Fitting a nanobody to an archaeal YkgJ family cysteine cluster protein

The chemical problem at this site was one of mixed company. Our target, a YkgJ family cysteine cluster protein from Archaea, presented acidic and basic side chains beside aromatic and aliphatic ones. A binder had to cover greasy surface while leaving the polar groups with partners.

All the structures and binding outcomes here came from computation, and none from measurement.

The target sequence was: MILTFDDILRISSLGYDPNDFVIIDEYPRLRNVNGHCVFLDESTNSCLIYEHRPIGCKLYPLIYDPEKNTIKLDDFCPKRNEIPEEEIKRLKRVMVRLLRNIGIL

The starting nanobody, our first lead, was: EVQLQESGGGLVQAGGSLRLSCAASGRTISSSPLGWFRQAPGKEREFVAEISGSGSHTYYADSVKGRFTISRDNAKNTVYLQMNSLKPEDTAVYYCAAQHFFYNGYQYWGQGTQVTVSS

A model of the two together, with the target as the first chain:
């Protein structure tokens, strides 16, 4: 998960150290542990920081394909077709702003 | 679409070595983290190793640290798993997996390659 500066500040304000949840690989990214998101609570299968999750996590099931430079719904999401078209349009505008803010677009 | 093809599995004696390869096709993987997972009979699939998109960060399960090395060659769209000091408990089907560029989840999976370590 690519992180914005605001994501890092917000999560740090909860008491987390950026060194424990951020890696730098071309972009700031959310760290995995044992193949899972660092914030996965394995006992509940849920996010420890759900209310404060990165903006990219809030946009799921929208995903970005860098090869085709397209925004689409993730084919792995079984509920992707339950999202109203107007909400998809709104979320796409948010995704475009995010991508521009981080320098991808 | 990303397609992943594992190779290099086989039968090996305990203490031996194998090198697994995972070739990607259909799109570049140079920006995507890749991982290896394994599943032994009657067990859940488990994480083995992960490498970042550039190759600058590597992570290992405790059970393989010091014995296995993950690497990548982005010019060839290929990820490798060098497995040394193999033990019978390393016997499993090994799966290559890739993340989306943007998300942490593993969404693309290969069909797997069998590794059998005899005592």
């Amino acid at each position: 998960m690519i992180l914005t500066f605001d994501d890092i500040l917000r999560i740090s304000s909860l008491g987390y150290d950026p060194n424990d949840f951020v890696i730098i690989d071309e972009y700031p990214r959310l760290r995995n542990v044992n193949g899972h998101c660092v914030f996965l609570d394995e006992s509940t299968n849920s996010c420890l920081i759900y209310e404060h999750r990165p903006i990219g996590c809030k946009l799921y099931p929208l995903i970005y394909d860098p090869e085709k430079n397209t925004i689409k719904l993730d084919d792995f999401c079984p509920k992707r077709n339950e999202i109203p078209e107007e909400e998809i349009k709104r979320l796409k505008r948010v995704m475009v702003r995010l991508l521009r803010n981080i320098g991808i677009l | 679409e990303v397609q992943l093809q594992e190779s290099g599995g086989g039968l090996v004696q305990a203490g031996g070595s194998l090198r697994l390869s995972c070739a990607a096709s259909g799109r570049t993987i140079s920006s995507s983290p890749l991982g290896w997972f394994r599943q032994a009979p009657g067990k859940e699939r488990e994480f083995v190793a992960e490498i970042s998109g550039s190759g600058s960060h590597t992570y290992y399960a405790d059970s393989v640290k010091g014995r296995f090395t993950i690497s990548r060659d982005n010019a060839k769209n290929t990820v490798y798993l060098q497995m040394n000091s193999l033990k019978p408990e390393d016997t499993a089907v090994y799966y290559c997996a890739a993340q989306h560029f943007f998300y942490n989840g593993y969404q693309y999976w290969g069909q797997g390659t069998q590794v059998t370590v005899s005592s």

Residues were numbered sequentially along each chain, without an antibody scheme. Every mutation was in the binder, and each trial was built on the current lead and compared with it.

Trial 1 combined S52->T in CDR2 with Y103->K in CDR3. The serine had rested against target D25, and the tyrosine against target M1 and Y60. The prediction was a neutral change, so the lead stayed. T52 still met D25, while K103 lay against target Y60 and I63 and formed a salt bridge with target D74. Two neighbouring binder residues lost hydrogen bonds involving their backbones, which may have offset that gain.

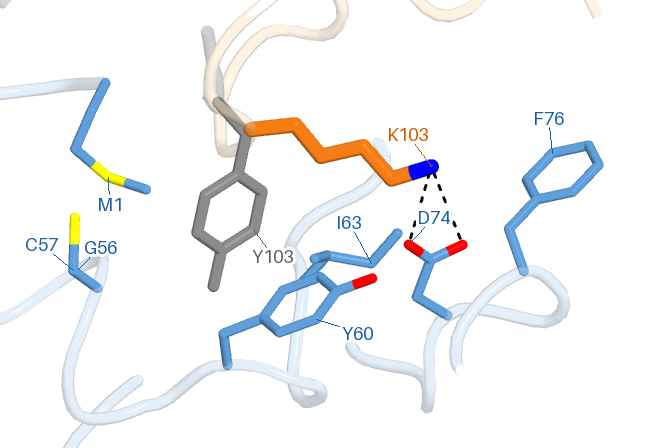
Y103->K near target M1, Y60, I63 and D74, with the old side chain gray, the new one orange and target residues blue. Throughout, dashed lines are the polar contacts of just the one model drawn; a bond that most other predictions lack is treated as absent in the text.

Trial 2 made G53->A, S54->D and S56->W in CDR2, plus N104->Y in CDR3. The first three positions had all hydrogen-bonded to target D25, and N104 to target N32 and the backbone of M1 and L30. This binder was predicted to be a weaker hit and was dropped. It could not be placed reliably. Trading two hydroxyls near an aspartate for an acid and a bulky ring looked unfavorable, but no single mutation could be blamed.

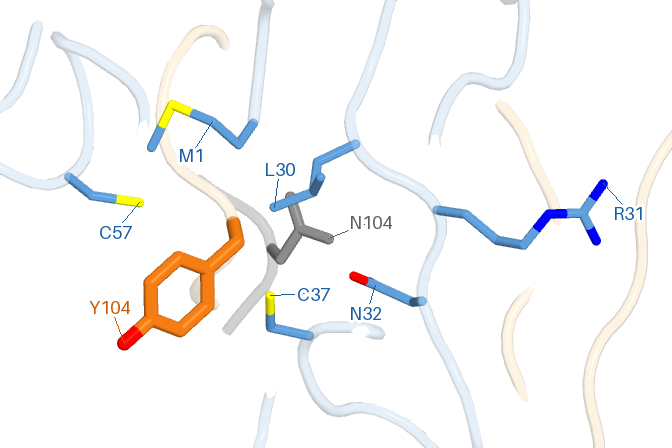
N104->Y beside target M1, L30, R31 and N32.

Trial 3 tried Q107->I in CDR3, where the glutamine had leaned on target F76. Predicted binding went down, and the glutamine stayed. The model gave no trustworthy arrangement. With target D74 nearby, a short, branched hydrocarbon may have suited this spot less than a flexible side chain with a polar tip.

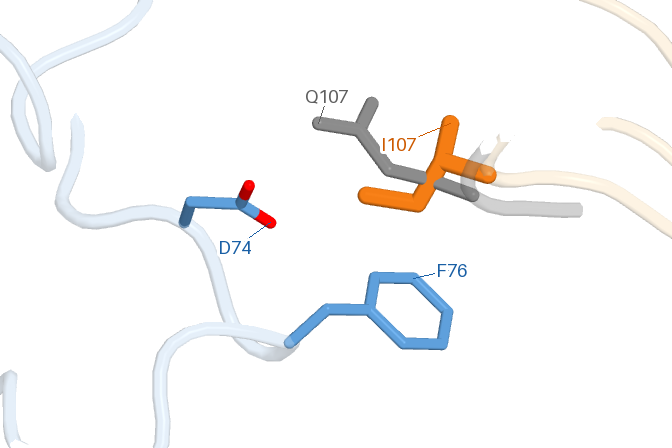
Q107->I with target D74 and F76.

Trial 4 made N104->T alone, replacing the asparagine that bonded to target M1, L30 and N32. By the computation this was probably neutral, and it was not kept. Threonine touched M1 but made none of those hydrogen bonds, suggesting that they contributed less than their appearance implied.

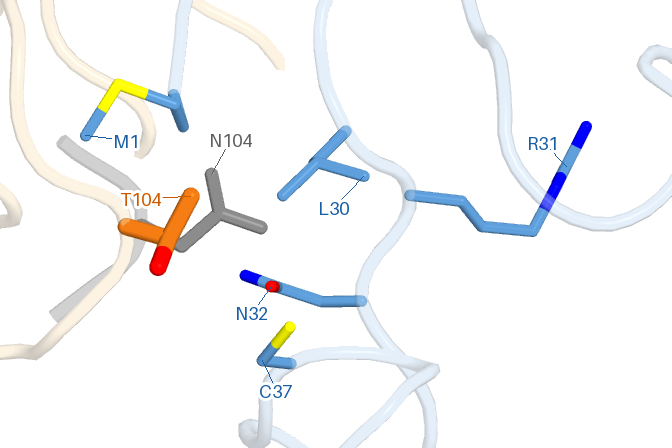
N104->T among target M1, L30, N32 and C37.

Trial 5 paired H57->Y in CDR2 with Q107->R. The histidine had only grazed target I24 and D25, and the glutamine had touched target F76. The pair gave a stronger predicted hit and became the current lead. Y57 lay against target I23 and R31 and hydrogen-bonded to R31. R107 kept the F76 contact and added a salt bridge to target D74. Both offered nonpolar surface ending in a useful polar group, so either could have driven the gain.

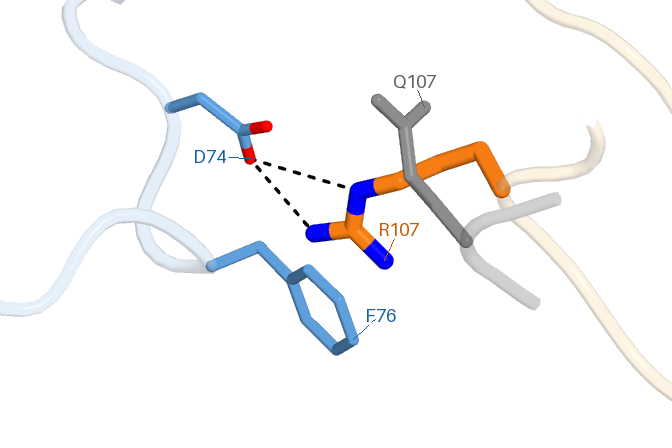
Q107->R alongside target D74 and F76.

Trial 6 moved to CDR1 with R27->S. In the current lead, this arginine touched target E67 and hydrogen-bonded to it through the backbone. Modelled binding stayed put, and the arginine remained. Serine also hydrogen-bonded to E67, so a small polar residue apparently sufficed here.

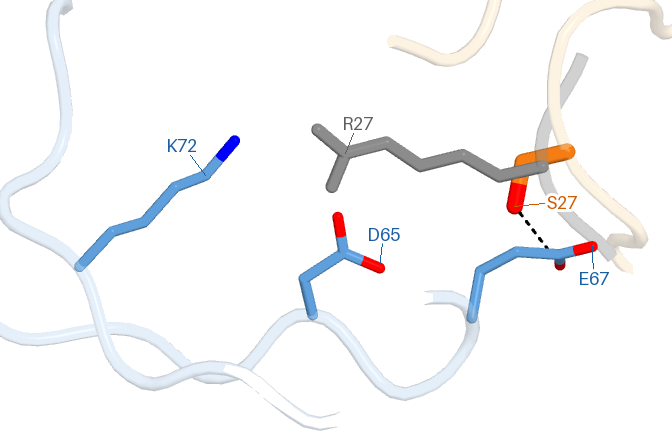
R27->S near target D65 and E67.

Trial 7 combined S52->N, F101->S, Y106->I and R107->H. Binder S52 had brushed target D25, and binder Y106 had skimmed target N32 and G35. In CDR3, F101 had nestled among target I2, Y27, Y64, P66 and I104, while R107 engaged target D74 and F76. The forecast was a far worse binder, and the set was discarded. No dependable complex emerged. Losing the ring at 101 and the arginine at 107 were plausible causes, though neither was isolated.

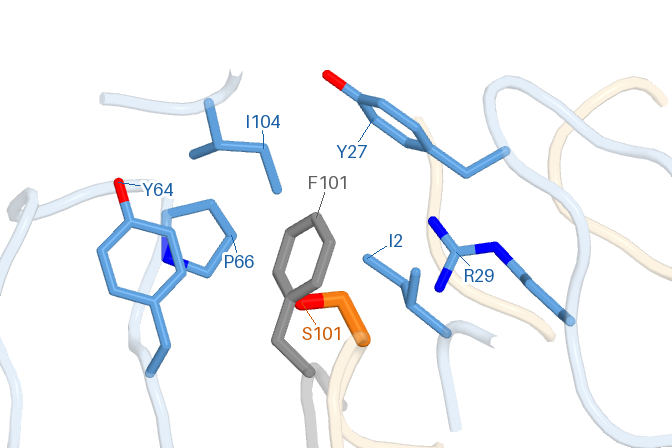
F101->S amid target I2, Y27, Y64, P66 and I104.

Trial 8 brought together S31->N in CDR1, G53->A, F101->Y and Y103->K. Binder S31 and G53 had made backbone hydrogen bonds to target R29 and D25, respectively. F101 had occupied its hydrophobic patch, and Y103 had touched target Y60. This binder was computed to be a stronger hit and took over as the current lead. N31 met target P66, A53 kept the bond to D25, and K103 lay along target M1 and Y60. Y101 contacted target I2, Y64 and P66 and hydrogen-bonded to R29 through both backbone and side chain. A ring with a polar tip seemed well matched to that setting, but the credit belonged to the group.

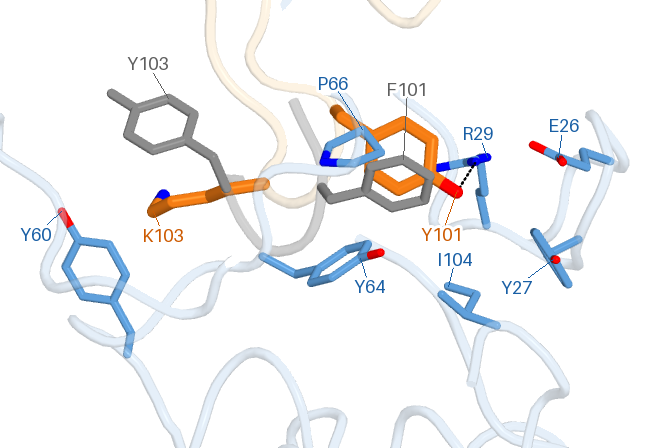
F101->Y and Y103->K with target Y27, R29, Y60, Y64 and P66.

Trial 9 reversed two of those mutations, with Y101->F and K103->Y. The tyrosine had been bonded to target R29, and the lysine had rested on target M1 and Y60. Predicted binding fell steeply, so the lead stood. F101 lacked the side-chain bond to R29, while Y103 gained hydrogen bonds to the backbone of target G56 and L62. Elsewhere, binder S56 lost its bond to target I24. Evidently Y101, K103 or the two together mattered, despite the new contacts that the reversal made.

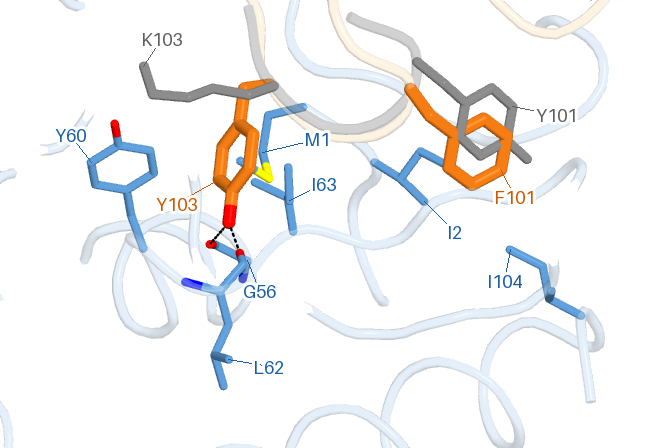
Y101->F and K103->Y near target M1, I2, G56, Y60 and L62.

Trial 10 tested G55->R in CDR2, at a glycine with only glancing contact with target D25. The modelled effect was neutral, and the glycine stayed. Arginine hardly reached D25 either, so its charge presumably found no partner.

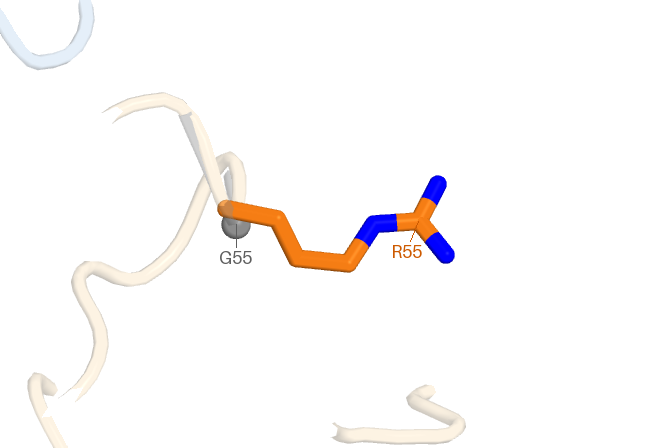
G55->R, with no target residue close enough to be drawn.

Trial 11 made S56->N next door, where the serine hydrogen-bonded to target D25 and the backbone of I24. The result was a far weaker predicted hit, which was rejected. The complex could not be modelled with confidence. Asparagine can donate hydrogen bonds too, so the trouble probably lay in its greater size and different geometry.

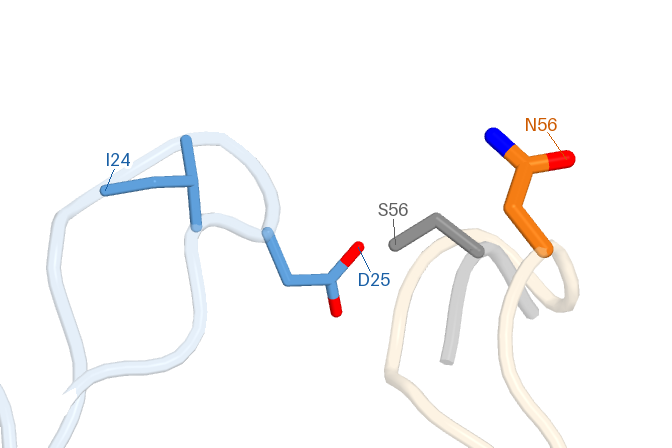
S56->N beside target I24 and D25.

Trial 12 tried K103->I, replacing the lysine that lay along target M1 and Y60. Computed binding dropped sharply, and the lysine was retained. Isoleucine touched only target I63, and binder E50 lost its hydrogen bond to target N32. Both lysine and tyrosine had reached Y60, which suggested that length counted here, perhaps helped by a polar end.

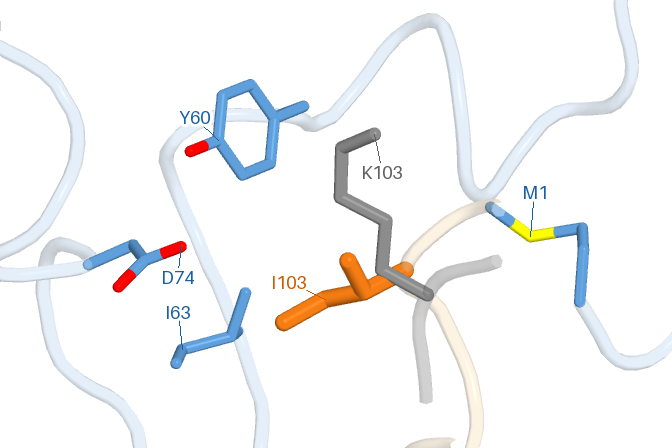
K103->I among target M1, Y60, I63 and D74.

Trial 13 made Y101->Q, at the ring that contacted target I2, R29, Y64 and P66. The prediction was a much worse binder, and the tyrosine stayed. No reliable binding geometry was found. A polar tip without the broad aromatic face was apparently not enough.

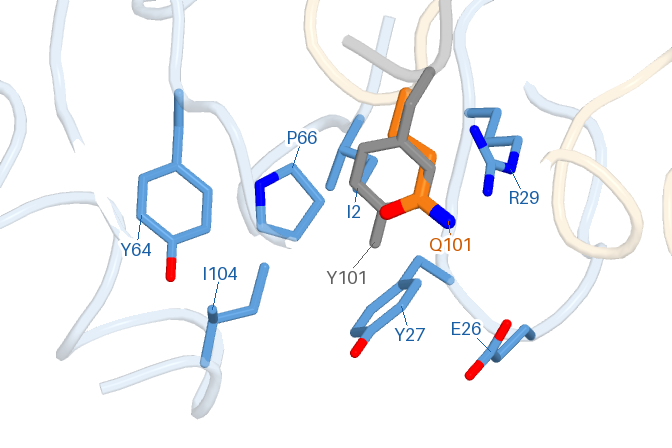
Y101->Q with target I2, R29, Y64 and P66.

Trial 14 put Y101->I into that same patch beside target R29. This too was modelled as a far weaker hit and was set aside. The binder shifted, and I101 made only a backbone-to-backbone hydrogen bond with target I2. Hydrophobicity alone seemed no substitute for a flat ring.

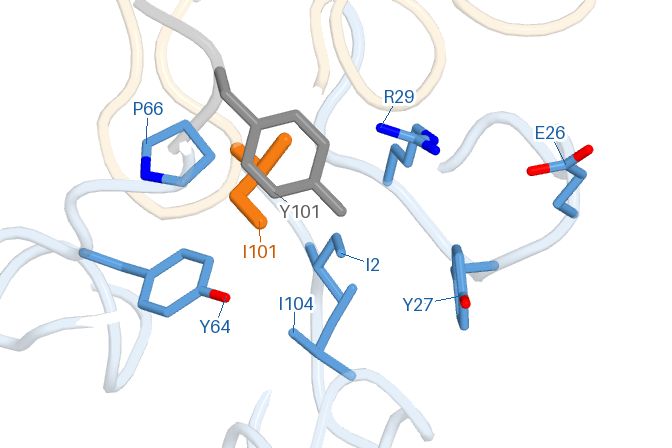
Y101->I with target I2, R29, Y64 and P66.

Trial 15 made Y106->F in CDR3, where the tyrosine sat against target G35. Predicted binding went up, and this became the current lead. Phenylalanine kept the G35 contact, binder N104 gained one with target C37, and binder Y59 lost one with target N34. These contacts did not clearly explain the gain, though shedding an unpartnered hydroxyl might have eased burial of the ring.

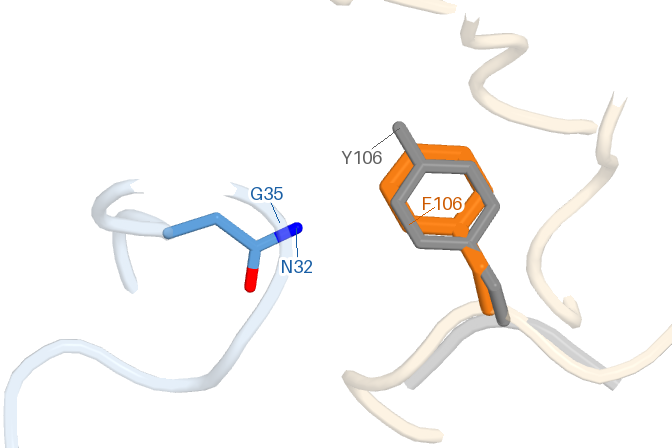
Y106->F near target N32 and G35.

Trial 16 tested S52->D, at a serine that touched and hydrogen-bonded to target D25. The computation indicated a far worse binder, so the serine remained. D52 formed a salt bridge with target R29, but it also sat close to D25, which lost its bond to binder S56. Repulsion between the two acids probably outweighed the new ion pair.

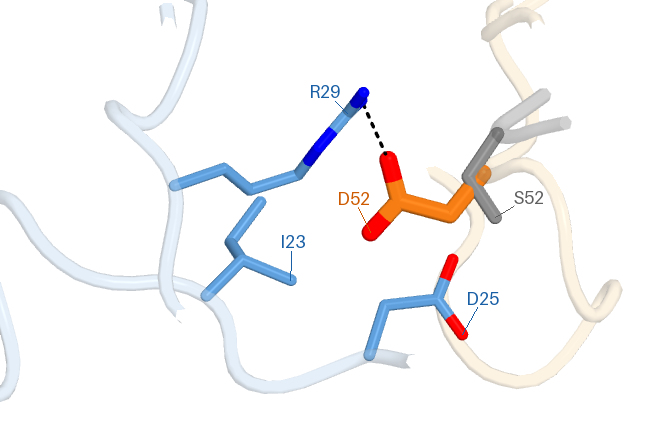
S52->D with target I23, D25 and R29.

The best design overall came from trial 15 and carried S31->N, G53->A, H57->Y, F101->Y, Y103->K, Y106->F and Q107->R. It was predicted to bind far better than the start, with a confidently modelled interface.

Its sequence was: EVQLQESGGGLVQAGGSLRLSCAASGRTISNSPLGWFRQAPGKEREFVAEISASGSYTYYADSVKGRFTISRDNAKNTVYLQMNSLKPEDTAVYYCAAQHYFKNGFRYWGQGTQVTVSS

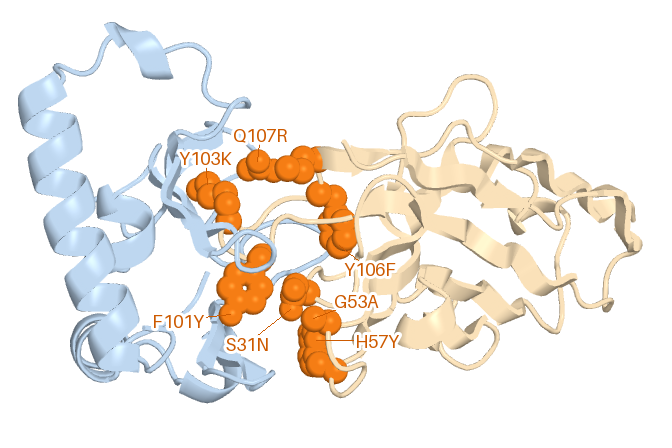
The final complex, with the target pale blue, the binder pale orange and side chains that differ from the start as orange spheres.

So what did this target want? In CDR3, the predictions favored an aromatic ring at binder position 101, against target I2, Y64 and P66. Tyrosine there, bonded to target R29, did best in company with a long lysine at 103 reaching target Y60. They also favored phenylalanine at 106 over target G35, and arginine at 107 beside target D74 and F76, although that arginine arrived together with Y57 against target I23 and R31. In CDR2, they favored small hydroxyl side chains around target D25, with serines at 52, 54 and 56.

Binder positions 27, 55 and 104 tolerated the single substitutions tried. The changes to avoid, on these predictions, were an acid at 52, a larger residue at 56, a non-aromatic residue at 101, and isoleucine at 103 or 107.